Target, an SRPBCC family protein from a Bacteroidota bacterium: MRNLAEETILLPISIKKVYSLLSNLKNYKKLLKKHTKEWKFDGDVCSFIYDGSTFTQLKMYENKLNEKIVVGTFGNNSVDFDMELLFFDLGKEGTNFKMIIKADMNPIMASMASSAMEELQKHFIQGLKKELGLPSEEEKK

Starting binder, a 114-residue nanobody: QVQLVESGGGLVQAEGSLRLSCLVSGDVPIIYRMGWYRQAPGKQREFVARIDNLDDTDYADSVRGRFTISKDNSKKTLYLQMGSLQPEDTAVYYCRLRSSDSYWGQGTQVTVSS

A model of the two together, with the target as the first chain:
């Protein structure tokens, strides 16, 4: 497995609130609203079109209360990846949140995918901050 | 450490059947999904079938309706029931386990004669 994108941020929000938001796949639509369309929810699977053209299906494979969530691709997507979401309780200072996008691909394919996955991660984190009522970096139209 | 050992390969006539097994041994992490892949000589490794930890299955179009993936969690074993085998199914079949890491078996040869 290769880490295509990795980010750690401090959220001045309780771990319970951060985890609760991310433990429900239906909330992911709000996080990626500006960059996705045609969301559908069918059982444990969500689907959408990312960035105008990329059909993506996701499923939650692990959900450990206030500690870890794993969301990964479902079906025959062109890119097969997992998102690991890690939560560390900082008490009154909030939550240390870590996001890792991982795939099992050769170095050439990983190099080609890394820029897109870093962009997806950036959009995800911006959406997360917005849903938690926090300032995001740049609000572009 | 995690090991995957395939068995059940062999030589079979066209229209025949085989059942592949994949035994998972060692300290087993949380398994998100398991599957079968195959590689014919001179070709790229290709997806065959997958089953996840919510028991949802998926198949390549070339095998849908002929192959059935299943698992037995108590035996830590993944299965591939292969029916209506054709010479085009000749390949080395690999078991794959996806957890926080990815693990591959060493493969088992399936040869389908016409």
């Amino acid at each position: 497995m290769r880490n295509l994108a990795e980010e750690t941020i401090l959220l001045p929000i309780s771990i319970k609130k951060v985890y609760s938001l991310l433990s429900n796949l239906k909330n992911y639509k709000k996080l990626l609203k500006k960059h996705t369309k045609e969301w559908k929810f069918d059982g444990d699977v969500c689907s959408f079109i990312y960035d105008g053209s990329t059909f993506t299906q996701l499923k939650m494979y692990e959900n450990k209360l206030n500690e870890k969530i794993v969301v990964g691709t479902f079906g025959n997507n062109s890119v097969d990846f997992d998102m690991e979401l890690l939560f560390f309780d900082l008490g009154k200072e909030g939550t240390n949140f870590k996001m890792i996008i991982k795939a099992d691909m050769n170095p050439i394919m990983a190099s080609m995918a890394s820029s897109a996955m870093e962009e997806l991660q950036k959009h995800f984190i911006q959406g997360l901050k917005k849903e938690l009522g926090l300032p995001s970096e740049e609000e572009k139209k | 450490q995690v090991q995957l050992v395939e068995s059940g390969g062999g030589l079979v006539q066209a229209e025949g059947s085989l059942r592949l097994s994949c035994l998972v041994s060692g300290d087993v992490p949380i398994i998100y999904r398991m599957g079968w892949y195959r590689q014919a000589p001179g070709k790229q490794r290709e997806f065959v079938a997958r089953i996840d930890n919510l028991d949802d299955t998926d198949y390549a179009d070339s095998v849908r309706g002929r192959f059935t993936i299943s698992k037995d969690n108590s035996k830590k074993t993944l299965y591939l029931q292969m029916g209506s085998l054709q010479p085009e199914d000749t390949a080395v079949y690999y078991c794959r386990l996806r957890s926080s890491d990815s693990y591959w078996g060493q493969g088992t040869q399936v040869t389908v004669s016409s």

The site spans target strands bearing K59, Y61, E62, K68, V70, D82 and K102, together with loop residues including M1, D44, F74 to N76, D80 and D104. Numbering is sequential along each chain rather than by an antibody scheme, and every substitution is in the binder. All structures and effects on binding are computed, not measured.

## Mutant 1: R33T

R33 in CDR1 lies against target Y61 and forms salt bridges with D80 and D82. Taken on its own, R33T is predicted to disfavor binding strongly. No reliable complex emerges, probably because short, neutral threonine cannot replace arginine at the acidic pair.

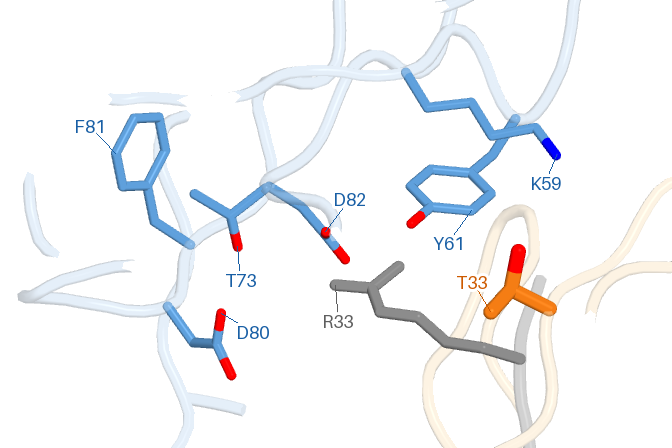
R33T near target Y61, D80 and D82, with the old side chain gray, the new one orange and target residues blue. Dashes in these pictures mark polar contacts in a single prediction; the discussion ignores those that don't recur across predictions.

## Mutant 2: R50Y

R50 in CDR2 hydrogen-bonds to the backbone of target G75. With R50Y, the binder is expected to grip the target far worse. Tyrosine keeps that bond and rests against F74 and G75, so the contacts do not explain the loss; arginine's charge may matter.

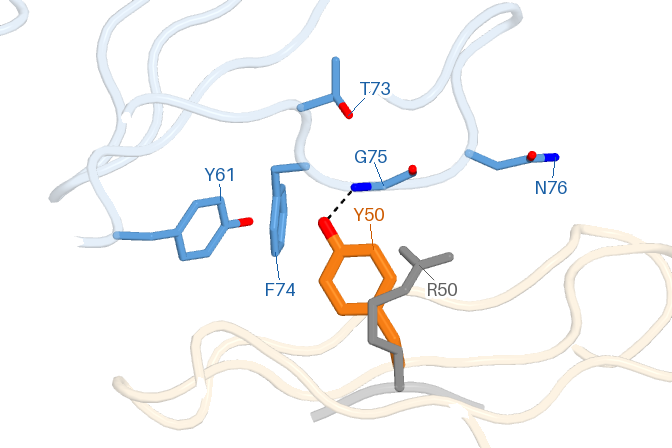
R50Y beside target F74, G75 and N76.

## Mutant 3: N53Y

N53 in CDR2 hydrogen-bonds to the backbone of target Y61. The N53Y mutant, modelled with the target, is seemingly a much weaker binder. Its placement is uncertain, perhaps because the ring cannot fit so near the target backbone.

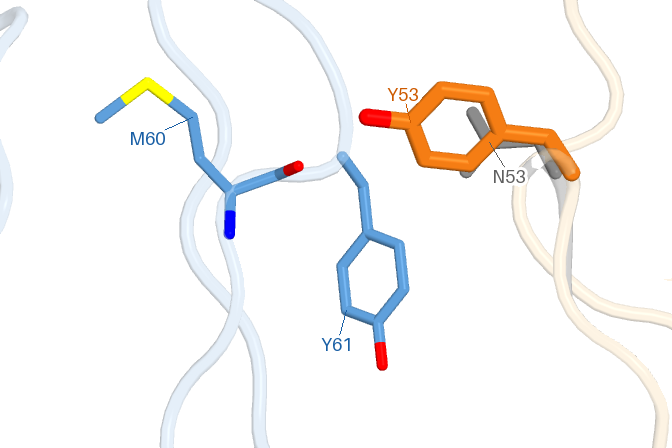
N53Y laid onto the earlier design's pose, near target M60 and Y61.

## Mutant 4: N53D

N53D gives the same partner of target Y61 a negative charge with little change in size. By itself, it is predicted to disfavor binding sharply. Again no dependable pose results. Both replacements remove the amide, suggesting that this position needs a compact hydrogen-bond donor.

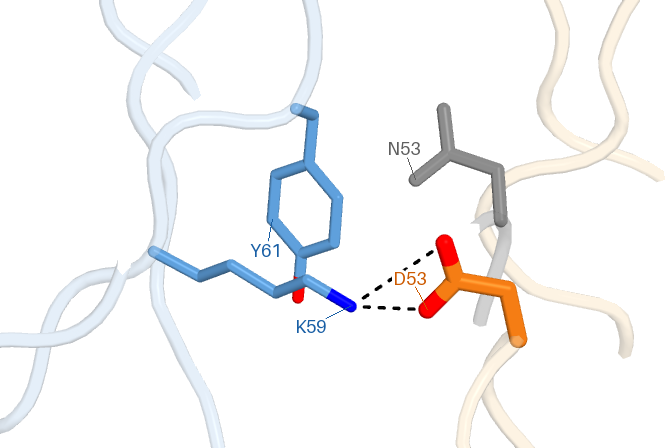
N53D near target K59 and Y61.

## Mutant 5: R96N

R96 in CDR3 forms salt bridges with target D80 and D104. With R96N, the modelled binder grips better than the starting design and becomes the current lead. Asparagine only grazes D104, while binder D58 gains contact with target G75. The lost bridges do not explain a gain, but R96 may have crowded binder R33 and R98 around the same aspartate.

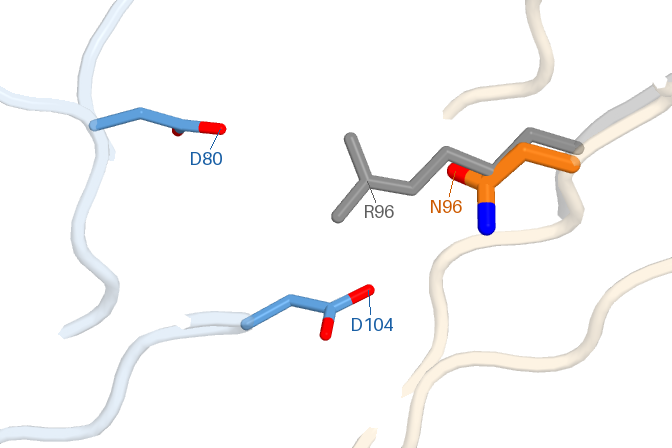
R96N near target D80 and D104.

## Mutant 6: D52P

D52 in CDR2 pairs with target K59 and touches Y61. In the computed complex, D52P seems a weaker binder than the current lead. Proline meets target F74 and binder I30 reaches target E62, but the salt bridge disappears. Binder R33 and N53 also lose contacts with target Y61, and binder L54 with target K59, suggesting that proline reshapes the loop.

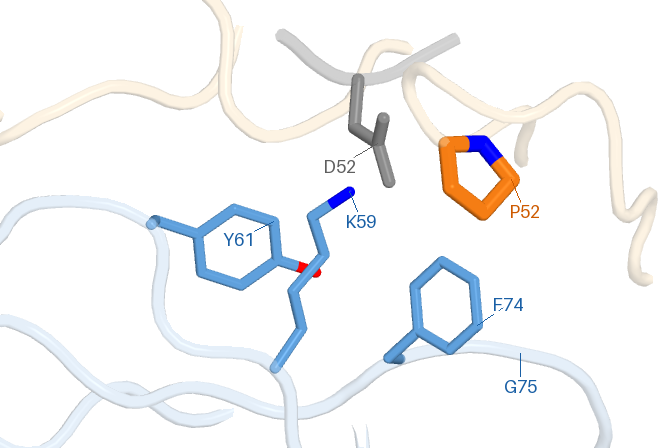
D52P among target K59, Y61 and F74.

## Mutant 7: S102G

S102 in CDR3 touches target M1 and hydrogen-bonds to D104. Taken alone, S102G appears to lower predicted affinity. Glycine hardly reaches either residue, although binder I30 gains contact with target E62. The missing hydroxyl and a looser backbone are plausible causes.

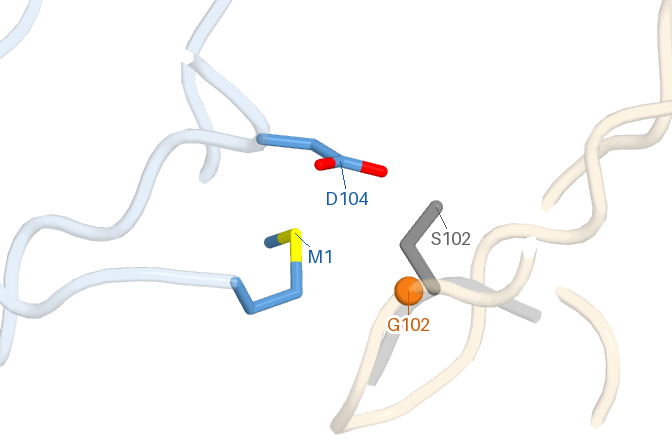
S102G beside target M1 and D104.

## Mutant 8: D58N/S100D

D58 in CDR2 touches target G75 and bonds to the N76 backbone, while S100 in CDR3 makes a backbone hydrogen bond to target K102. With D58N/S100D, the binder is predicted to hold the target better, and both substitutions join R96N in the current lead.

N58 now rests on target F74, and binder I30 on target E62. D100 keeps the backbone bond and adds a salt bridge to target K68, despite lying near acidic E62 and E84. That bridge may outweigh the repulsion, but neither substitution is tested alone, so the credit cannot be divided.

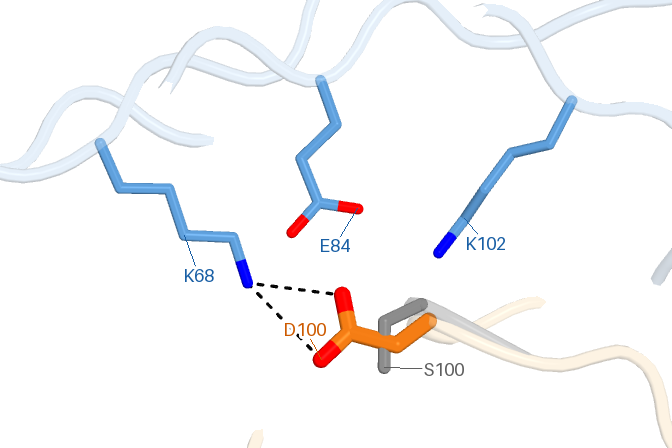
S100D near target K68, E84 and K102.

## Mutant 9: Y59H

Binder Y59 in CDR2 only brushes target N76. The modelled Y59H mutant is seemingly no different as a binder and is not carried forward. Histidine makes equally faint contact, so this side chain probably contributes little.

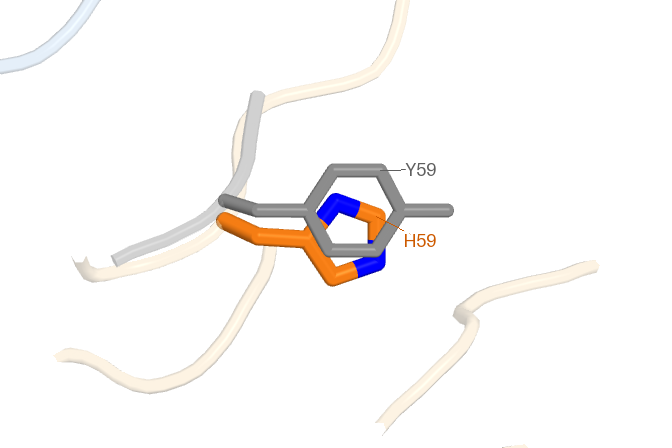
Y59H, with no target residue close enough to be drawn.

## Mutant 10: R50G

R50G removes the side chain that bonds to the backbone of target G75. On its own, it is computed to disfavor binding greatly. Glycine makes no lasting contact, and binder D100 loses its bridge to target K68 and its proximity to E62 and E84, hinting at a wider shift. Since tyrosine also fares poorly, arginine's reach and charge together seem important.

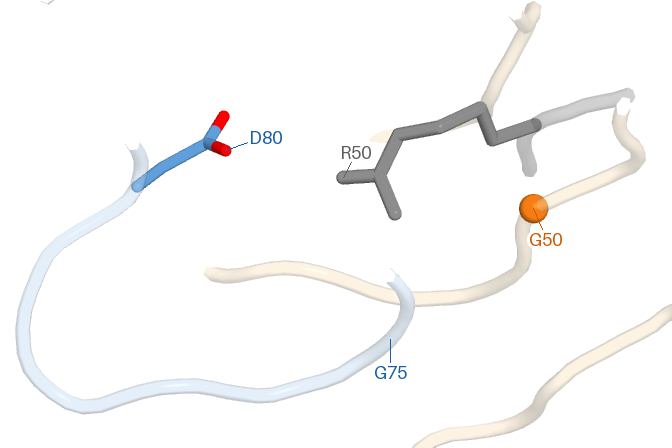
R50G near target G75 and D80.

## Mutant 11: Y32V/S99R

Y32 in CDR1 nestles against target Y61, E62 and V70 and hydrogen-bonds to E62; S99 in CDR3 scarcely meets target D82. With Y32V/S99R, the predicted grip is far worse. The binder cannot be placed with confidence. Losing the aromatic ring is a plausible cause, but so is adding an arginine beside binder R98.

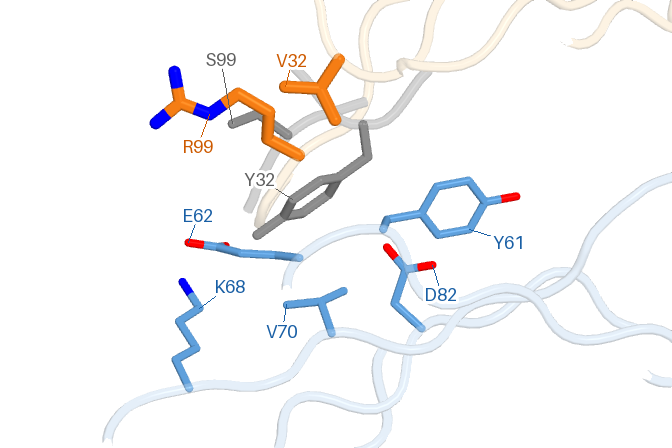
Y32V/S99R laid onto the earlier design's pose, near target Y61, E62, V70 and D82.

## Mutant 12: R98Y

R98 in CDR3 touches target M1 and forms salt bridges with D80 and D82. Modelled in complex, R98Y looks like a weaker binder. Tyrosine contacts M1 and D82 but cannot pair with the charges, the likely cost. Binder R50 replaces R33 in bridging to target D80, and R33 gains hydrogen bonds to target Y61 and T73. Binder D101 and S102 lose their packing against target M1.

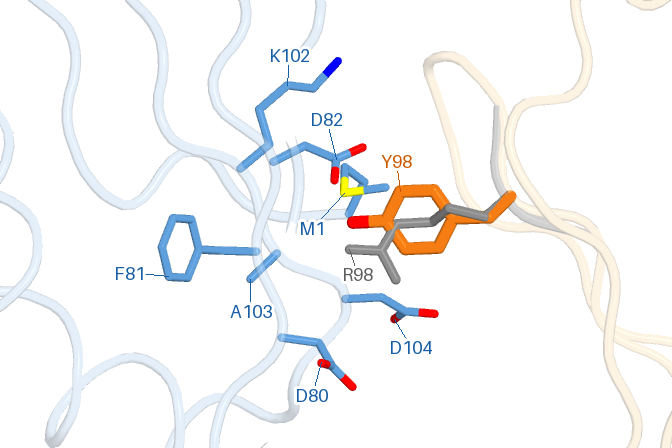
R98Y among target M1, D80 and D82.

## Mutant 13: D56G

D56 in CDR2 forms a salt bridge with target K59 and leans on F74. Taken on its own, D56G is predicted to favor binding, and it enters the current lead. Glycine makes little contact with either, but binder N58 gains a hydrogen bond to the backbone of target G75. Added flexibility may let the loop settle. Removing a charge that lies near target D44 in the starting design could also help.

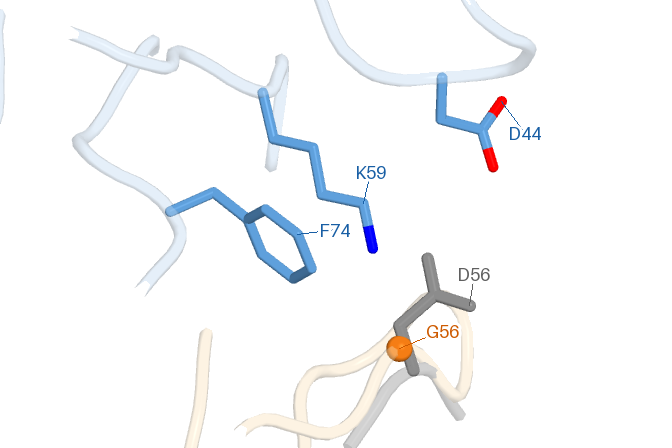
D56G near target D44, K59 and F74.

## Mutant 14: L54F

In the current lead, L54 in CDR2 sits against target D44. With L54F, the binder is expected to grip less well. Phenylalanine contacts target K59 and Y61 instead, where its bulk may disturb the interactions of binder D52 and N53.

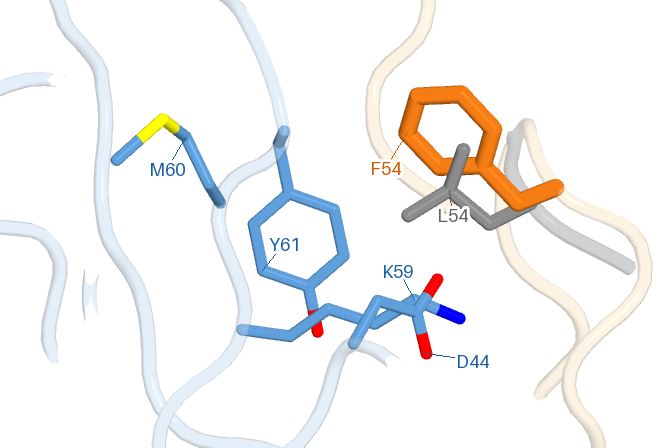
L54F among target D44, K59 and Y61.

## Mutant 15: R98A

R98A trims the arginine that engages target M1, D80 and D82 to a methyl group. The modelled mutant is seemingly a far weaker binder. It finds no convincing pose, perhaps because alanine lacks both the charge and the packing that tyrosine partly preserves.

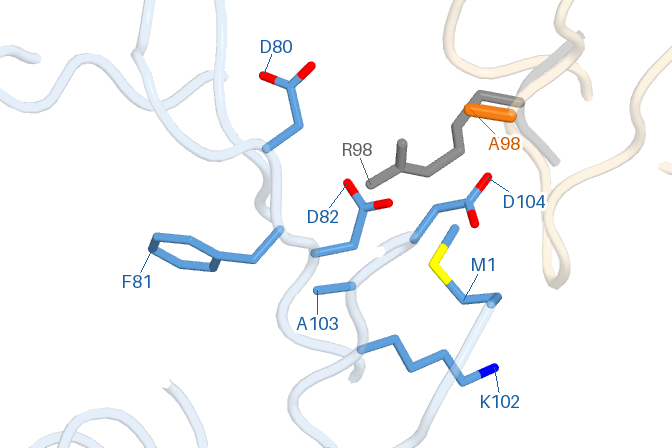
R98A near target M1, D80 and D82.

## Mutant 16: R33Y

R33Y puts an aromatic ring where arginine contacts target Y61, D80 and D82. In isolation, it is predicted to disfavor binding heavily. As with threonine, no trustworthy complex results, suggesting that bulk cannot stand in for positive charge.

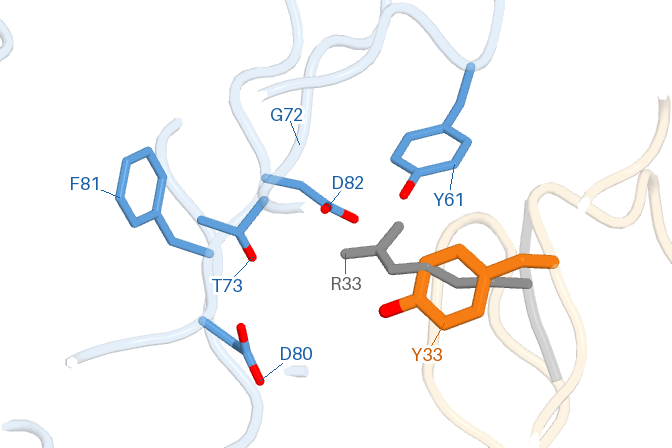
R33Y near target Y61, D80 and D82.

## The resulting design

The best design carries R96N/D58N/S100D/D56G: QVQLVESGGGLVQAEGSLRLSCLVSGDVPIIYRMGWYRQAPGKQREFVARIDNLDGTNYADSVRGRFTISKDNSKKTLYLQMGSLQPEDTAVYYCNLRSDDSYWGQGTQVTVSS

It is predicted to bind far better than the starting nanobody, and its interface is modelled with confidence.

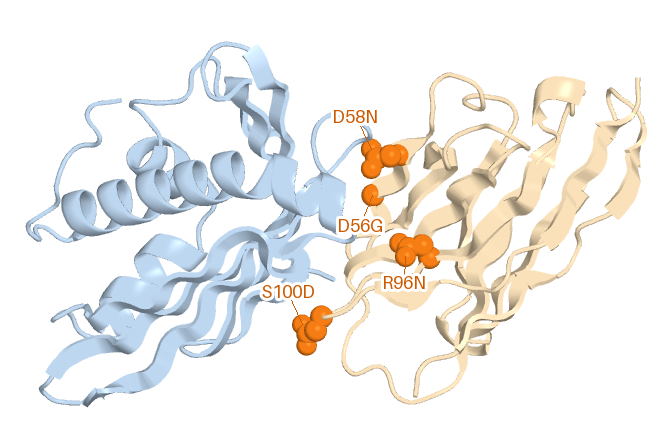
The final complex, with the target pale blue, the binder pale orange and side chains that differ from the start as orange spheres.

The predictions favor arginines at binder positions 33 and 98, facing target D80 and D82, and at 50, reaching the G75 backbone. Around target K59 and Y61, they favor an acid at binder position 52 and a small amide at 53. Leucine is preferred to phenylalanine at 54, and serine at 102 supplies a hydrogen bond to target D104. Binder Y32 is probably worth keeping, although it is changed only in a pair.

Not every salt bridge helps: predicted binding improves with asparagine at 96 and glycine at 56, each of which gives up charge pairing. N58 and D100 are favored together, and position 59 tolerates histidine. The changes to avoid, by these predictions, are neutralizing R33, R50 or R98, removing the side chain at 102, and introducing proline at 52, an acid at 53 or aromatic bulk at 53 or 54.